# Side-chain changes in a minibinder for a ketosteroid isomerase homolog

Target, a ketosteroid isomerase homolog from Imperialibacter: MKTIFLLFLLSYSVAAYAQIDDETIIRKNIAAFSDAIVHRDTEAIANAYTPDASIFPNGFDIIKGTKDIKSYWTPRSGTTTTFHKIYPVEIVVNGSTAYDHGYYEVSGINDGNPFQGVRGKYVIVWKKMDGRWKIYLDIWNRAVSK

Starting binder: MLSREEMLEIGRKQIKNPEAAAKLPQLSDDALARVVEVRSIYNADEAFGAGPDGRIPTKADLRERLERLAKTLPPDDAAVLREMIAIEFANL

Co-folded model of the target and the binder:
Amino acid sequence: MKTIFLLFLLSYSVAAYAQIDDETIIRKNIAAFSDAIVHRDTEAIANAYTPDASIFPNGFDIIKGTKDIKSYWTPRSGTTTTFHKIYPVEIVVNGSTAYDHGYYEVSGINDGNPFQGVRGKYVIVWKKMDGRWKIYLDIWNRAVSK
Amino acid sequence: MLSREEMLEIGRKQIKNPEAAAKLPQLSDDALARVVEVRSIYNADEAFGAGPDGRIPTKADLRERLERLAKTLPPDDAAVLREMIAIEFANL
């Protein structure tokens, strides 16, 4: 009983960890990023990136590092994002790196002017650092209209 | 995905000129959806900076986008949209 019970507990713990895969964690982090955008949680947004990450927004030079990425994601006065969702098309995990591309959709209000269901497309390179998946490279642009 | 009623509601909020907004119900479903879409893209481009060409769009750019849309619409829809443009952008 003791030996069988101990082996069962160890086997259960290993099986629970084996059921959590890197793609599942990345998909959870994607959802959390969208939630942070809608809730204007700029600390959570910045923390989603590696300390040496780069983002590639339209109309800006490459923005690198936590401080400048946080500044970029700080909402401008009069702008509210009311919906943000990321729709991955493919996530490929290769060791401690993952490649992720897909679409996103955003709705909101800019100075009283609503915008609804504006589509974009993206590529993200993820890195696993200290057991956590964080964004290392992030590029996006507007997708063609539906 | 969006119903006609939902599109009318969004469009009325997108167009601050009440005389222009009052013409939205004269558009077909397809034209209404396209007008709401063009304006949504413009509003997002203005809010988040540059579009694909790296420029922040202006109200003159919105007028041009709507005029281009009118060229692609059936004649009855195009006429309604051109009336809306003339009213909304009279002082541009």

Every structure and outcome here comes from computation, and none from measurement.

## 1. Phenylalanine 48 to asparagine

Changing phenylalanine 48 to asparagine, in helix 3 of the binder, had a negative predicted effect against the starting design, which served as the reference. A large aromatic side chain gave way to a small polar one. Neither design could be placed reliably on the target, so there were no contacts to explain the result.

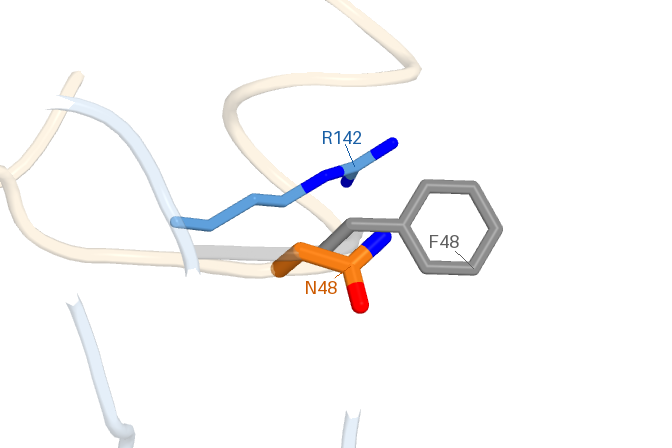
Phenylalanine 48 to asparagine near target Arg142, with the old binder overlaid on the new pose, the old side chain in gray, the new one in orange and target residues in blue. Only one of the repeated predictions is pictured each time, with dashes for its possible hydrogen bonds; the text follows the consensus of the predictions, so the two can differ.

## 2. Serine 40 to proline and isoleucine 41 to tryptophan

Predicted binding was weaker when serine 40 to proline and isoleucine 41 to tryptophan were introduced together in helix 3. The binder's placement remained uncertain. Proline can disrupt a helix and tryptophan needs a lot of room, but the variant did not separate these possible costs. Neither change was kept.

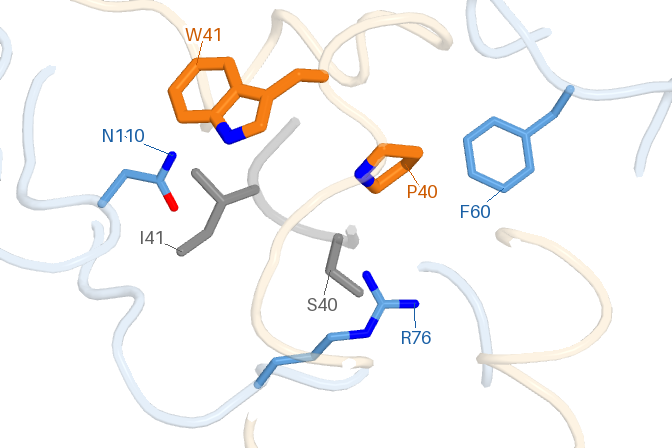
Serine 40 to proline and isoleucine 41 to tryptophan, with the old binder overlaid on the new pose and target Phe60, Arg76 and Asn110 drawn.

## 3. Phenylalanine 48 to leucine

For phenylalanine 48 to leucine, the predicted effect was negative. Unlike asparagine, leucine preserved the hydrophobic character of this binder position, yet it also fell short of the reference. Without a dependable model of the complex, the cause stayed open.

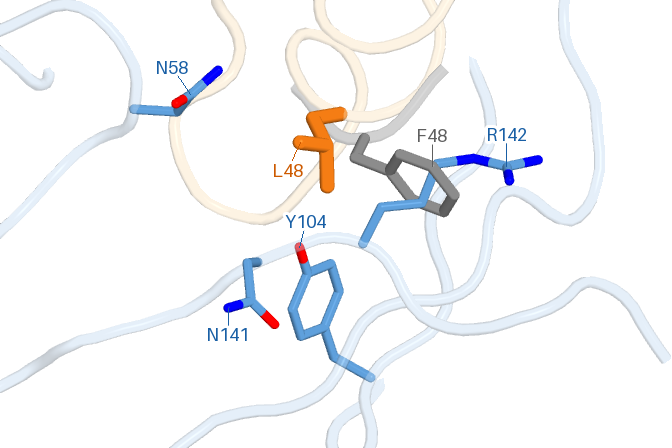
Phenylalanine 48 to leucine, with the old binder overlaid on the new pose and target Asn58, Tyr104, Asn141 and Arg142 drawn.

## 4. Alanine 47 to glutamate and phenylalanine 48 to leucine

Pairing alanine 47 to glutamate with phenylalanine 48 to leucine gave weaker predicted binding and no settled pose. Leucine had already been unfavorable alone, so the loss could not be assigned to the new negative charge on helix 3. Both changes were dropped.

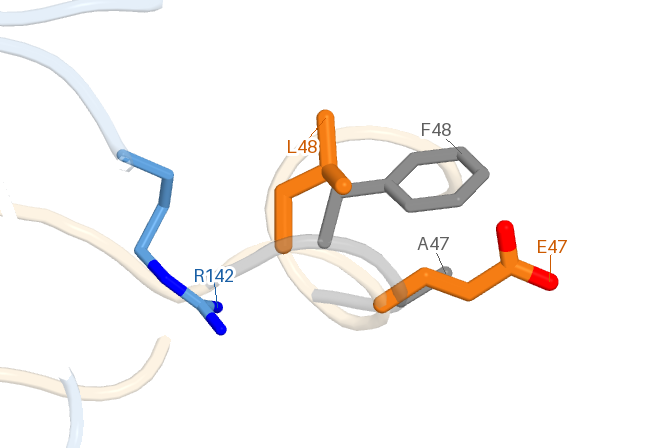
Alanine 47 to glutamate and phenylalanine 48 to leucine near target Arg142, with the old binder overlaid on the new pose.

## 5. Alanine 47 to glutamine

The change from alanine 47 to glutamine had a negative predicted effect. It replaced a methyl group on the binder with a longer, neutral, polar side chain. A preference for something small here was plausible, though no trustworthy contacts were available to support it.

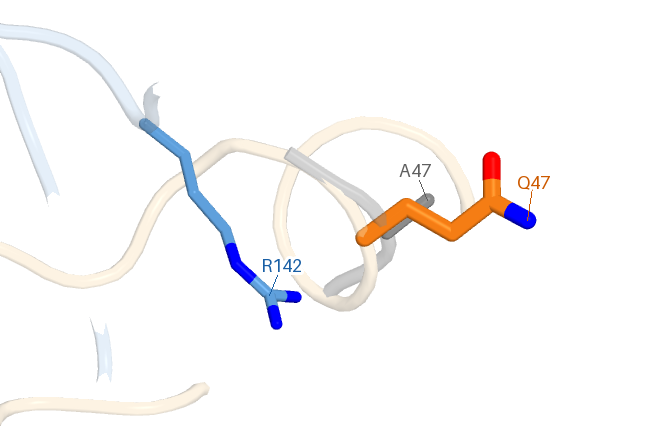
Alanine 47 to glutamine near target Arg142, with the old binder overlaid on the new pose.

## 6. Serine 40 to alanine

With serine 40 changed to alanine, predicted binding was weaker. Alanine generally suits a helix but lacks serine's hydroxyl. Whether that group mattered could not be read from these poorly defined complexes, and the starting design remained the reference.

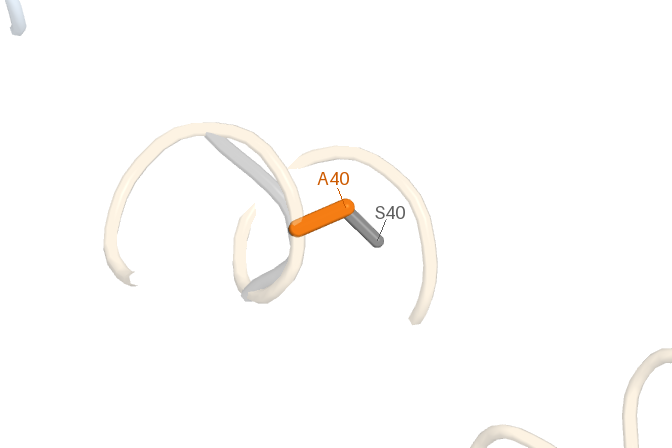
Serine 40 to alanine, with the old binder overlaid on the new pose and no target residue near enough to draw.

## 7. Aspartate 45 to glutamate

Aspartate 45 to glutamate, also in helix 3, made predicted binding stronger. The binder now took a defined position on the target, with its Glu45 just grazing target Arg142.

Glutamate carries the same charge as aspartate, reaches farther and is more favorable in a helix. Better reach toward the positive arginine or a steadier helix may have helped, although so light a contact was not a full explanation. This variant became the reference.

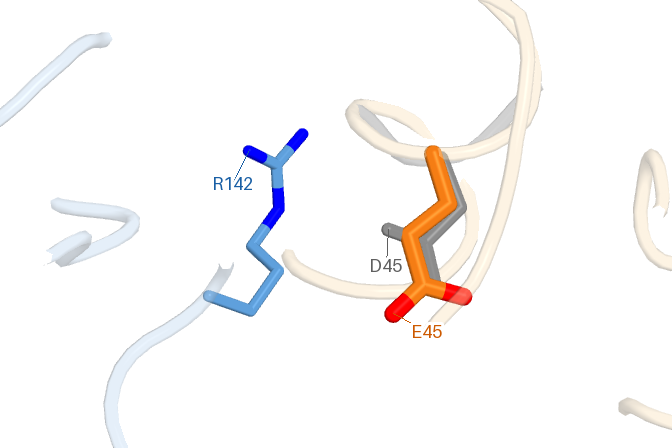
Aspartate 45 to glutamate, shown with target Arg142.

## 8. Proline 18 to lysine

The predicted effect of proline 18 to lysine, in helix 2, was strongly negative. Binder Pro18 had made no consistent contact with the target, yet the variant no longer docked convincingly.

Lost contacts at this position therefore could not account for the result. Proline restricts the backbone and often suits the start of a helix, so it may have helped hold the binder's shape. Pro18 was retained.

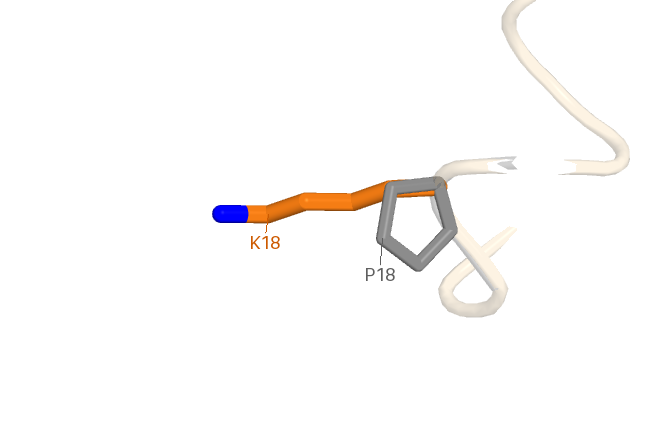
Proline 18 to lysine, with the variant overlaid on the earlier pose and no target residue near enough to draw.

## 9. Glutamate 46 to alanine

Predicted binding became much stronger with glutamate 46 to alanine. In helix 3 of the binder, Glu46 had formed a hydrogen bond to target Asn110, whereas Ala46 only brushed target Arg76 and Asn110. Elsewhere, binder Lys16 gained a hydrogen bond to the backbone of target Gly112.

A charged group pays to shed water at an interface, and the bond to Asn110 may not have repaid that cost. The smaller alanine may also have let the binder seat itself better, which would fit the new Lys16 contact. Ala46 joined Glu45 in the reference.

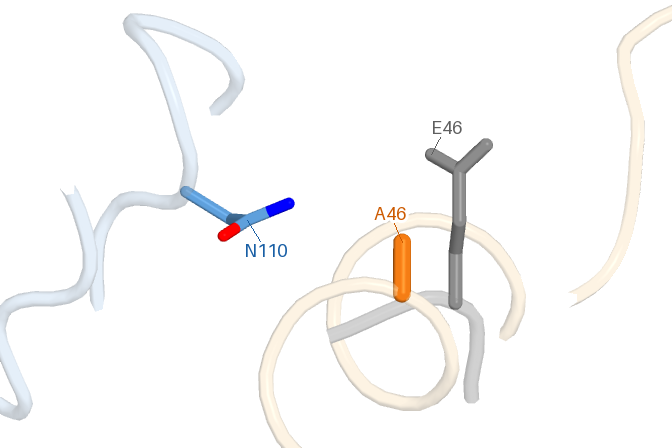
Glutamate 46 to alanine, shown with target Asn110.

## 10. Asparagine 43 to tyrosine and alanine 50 to serine

Together, asparagine 43 to tyrosine in helix 3 and alanine 50 to serine in the following loop had a positive predicted effect. Binder Asn43 had rested against target Asn113 and Phe115 and hydrogen-bonded to the backbone of target Pro114. Tyr43 kept the packing but lost the bond. Binder Ala50 had lain against target Phe60, while Ser50 instead used its backbone to hydrogen-bond to target Asn58.

Other contacts shifted too. Binder Ile41 came to rest on target Val118, the backbone of binder Ala47 gained a hydrogen bond to target Arg76, and binder Lys16 lost its bond to target Gly112. Tyrosine's broad ring may have suited the surface around target Phe115, or serine may have favored a better loop position. Neither change was tested alone, and both were carried forward.

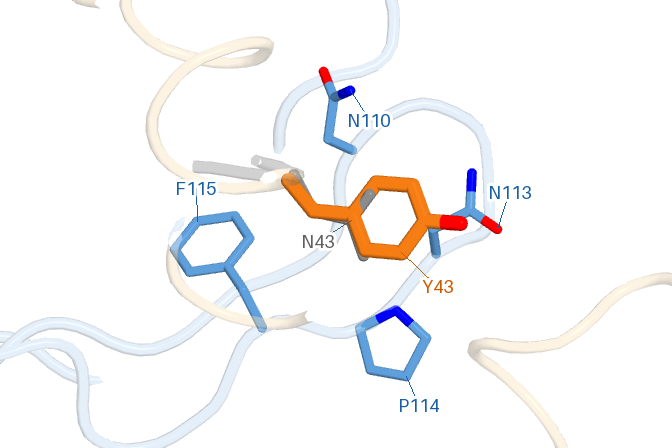
Asparagine 43 to tyrosine, shown with target Asn110, Asn113, Pro114 and Phe115.

## 11. Lysine 16 to isoleucine

Replacing lysine 16 with isoleucine, in the loop after helix 1, weakened predicted binding. In the reference, binder Lys16 hydrogen-bonded to target Asn113, but Ile16 found no lasting partner. Binder Ile41 also lost its contact with target Val118.

Isoleucine is shorter than lysine and its side chain cannot donate a hydrogen bond, which probably made it a poor match for this polar part of the target. The reference kept Lys16.

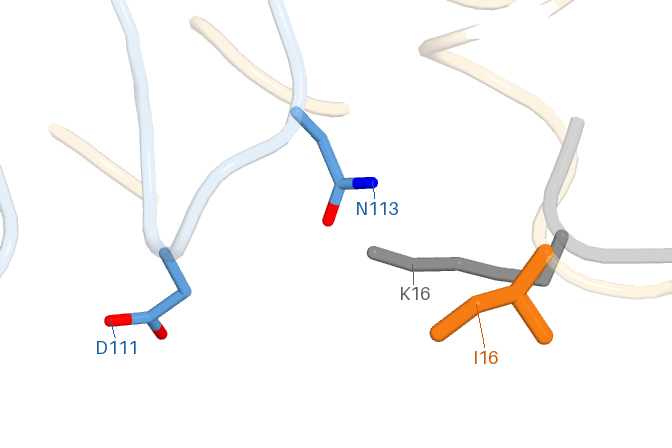
Lysine 16 to isoleucine, shown with target Asp111 and Asn113.

## 12. Isoleucine 10 to aspartate

Isoleucine 10 to aspartate, in helix 1, produced much weaker predicted binding. Binder Ile10 had packed against target Pro114 and Gln116, and Asp10 reached only the proline. Binder Tyr43 gained a hydrogen bond to target Asn113, which evidently did not compensate.

The likely problem was a short, charged side chain where a nonpolar one had covered the target's proline ring and neighboring glutamine. Aspartate may also have destabilized the helix. The change was discarded.

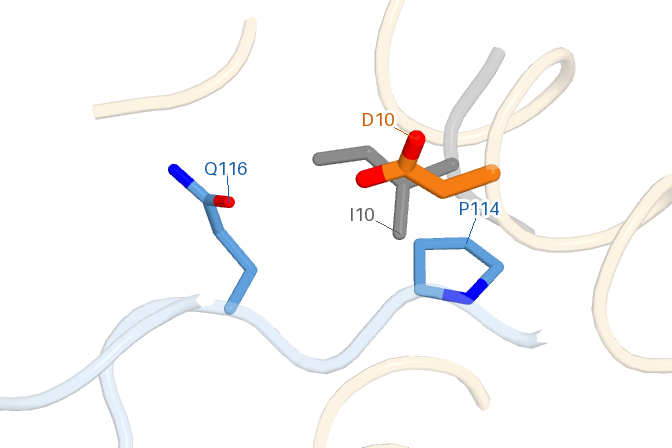
Isoleucine 10 to aspartate, shown with target Pro114 and Gln116.

## 13. Leucine 2 to phenylalanine

A negative predicted effect followed from leucine 2 to phenylalanine, in the binder's N-terminal loop. Both side chains lay against target Gln116, so the larger ring found no new partner. Farther away, the backbone of binder Ala47 lost its hydrogen bond to target Arg76.

The rigid ring may have nudged the binder out of position, but the local contacts gave no clear reason for the decline. Leu2 stayed.

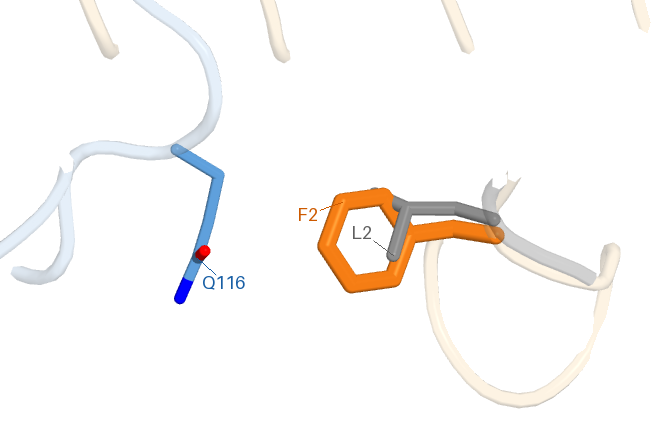
Leucine 2 to phenylalanine, shown with target Gln116.

## 14. Alanine 44 to valine

When alanine 44 was changed to valine in helix 3, predicted binding was weaker. Val44 touched target Phe115 and Val118, just as Ala44 had, but its neighbors lost out. Binder Ile41 parted from target Val118, and binder Ala47 and Phe48 both parted from target Phe115.

This pattern suggested a tight fit, in which valine's extra methyl groups propped the helix away from the target strand. A larger hydrophobic residue could thus reduce packing across the interface. The reference was unchanged.

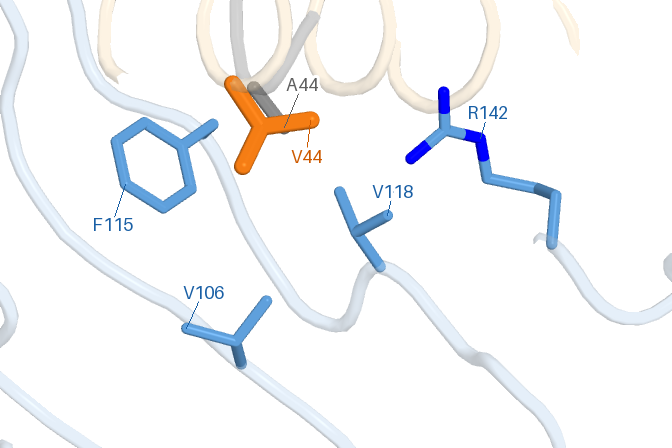
Alanine 44 to valine, shown with target Val106, Phe115, Val118 and Arg142.

## 15. Serine 40 to tyrosine and tyrosine 43 to arginine

The combination of serine 40 to tyrosine and tyrosine 43 to arginine had a strongly negative predicted effect. In the reference, binder Ser40 sat against target Phe115 and Gln116 and hydrogen-bonded to the Gln116 backbone, while binder Tyr43 covered target Asn113 and Phe115. The variant could not be positioned with confidence.

Tyrosine may have been too bulky for a site so near the target backbone, and arginine replaced an aromatic ring with a flexible, charged side chain. Either could have been responsible, and neither was kept.

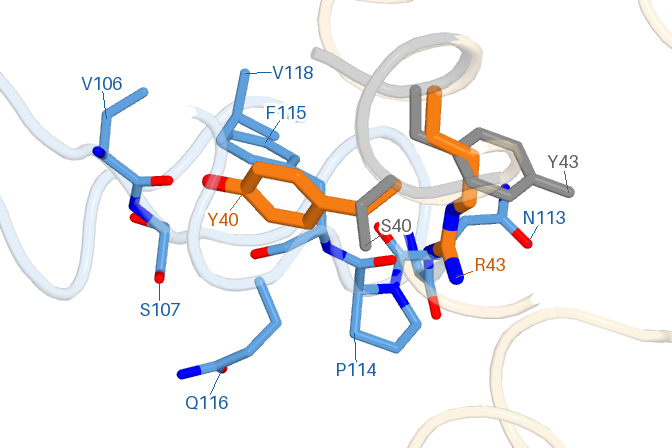
Serine 40 to tyrosine and tyrosine 43 to arginine, with the variant overlaid on the earlier pose beside target residues including Asn113, Phe115 and Gln116.

## 16. Phenylalanine 48 to glutamine

Phenylalanine 48 to glutamine left predicted binding essentially unchanged. Binder Phe48 had packed against target Val106 and Phe115, whereas Gln48 made only glancing contact with target Phe60 and Arg76. Binder Ser50 gained a hydrogen bond to the backbone of target Asn58. The contact between binder Ile41 and target Val118 disappeared, as did the bond from the binder's Ala47 backbone to target Arg76.

The new polar contact may have offset the losses. The ring appeared dispensable in this background, although asparagine and leucine had both been unfavorable in the starting design. With no gain, the reference kept Phe48.

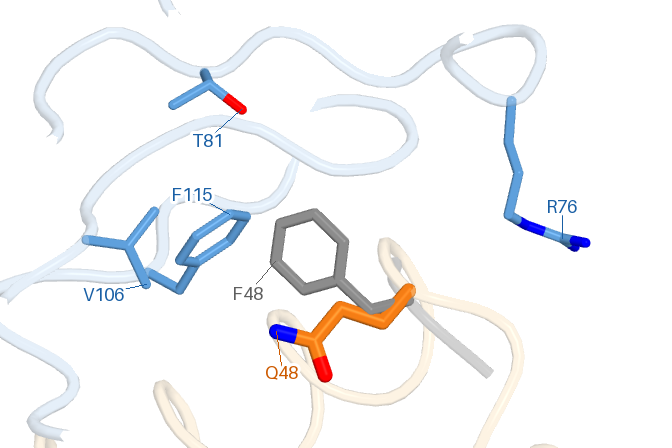
Phenylalanine 48 to glutamine, shown with target Arg76, Thr81, Val106 and Phe115.

## The resulting design

The best design was variant 10, which carried aspartate 45 to glutamate, glutamate 46 to alanine, asparagine 43 to tyrosine and alanine 50 to serine. Its predicted binding was much stronger than that of the starting binder, and its interface was modelled with confidence.

Final binder: MLSREEMLEIGRKQIKNPEAAAKLPQLSDDALARVVEVRSIYYAEAAFGSGPDGRIPTKADLRERLERLAKTLPPDDAAVLREMIAIEFANL

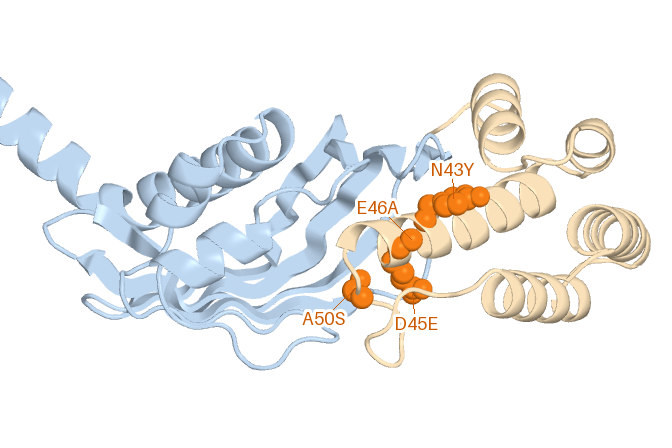
The whole final complex, with the target in pale blue, the binder in pale orange and the side chains that differ from the start as orange spheres.

## What the predictions favor for this target

The modelled interface centered on the target strand running from Asn113 to Val118. Binder Ser40, Tyr43, Ala44, Ala47 and Phe48, all in helix 3, surrounded target Phe115. The predictions favored small side chains close to this strand, with alanine at 44 and serine at 40, whose hydroxyl could reach the target backbone. Alanine was also preferred at 46 and, on weaker evidence, at 47. Tyr43 and Ser50 were supported only as a pair, and position 48 tolerated glutamine in place of phenylalanine.

The binder's N-terminal region covered target Pro114 and Gln116, where the predictions favored the aliphatic Leu2 and Ile10. Binder Lys13 and Gln14 also touched Pro114, but were never varied. Around this packing, the favored design had polar partners for polar target residues: binder Lys16 hydrogen-bonded to Asn113, binder Glu37 to Ser145, and binder Glu45 formed a salt bridge with Arg142.

The predictions argued against aspartate at binder position 10, glutamate at 46, extra bulk at 2 or 44, and the loss of hydrogen bonding at 16. They also favored keeping Pro18, which seemed to support the interface without being a steady part of it.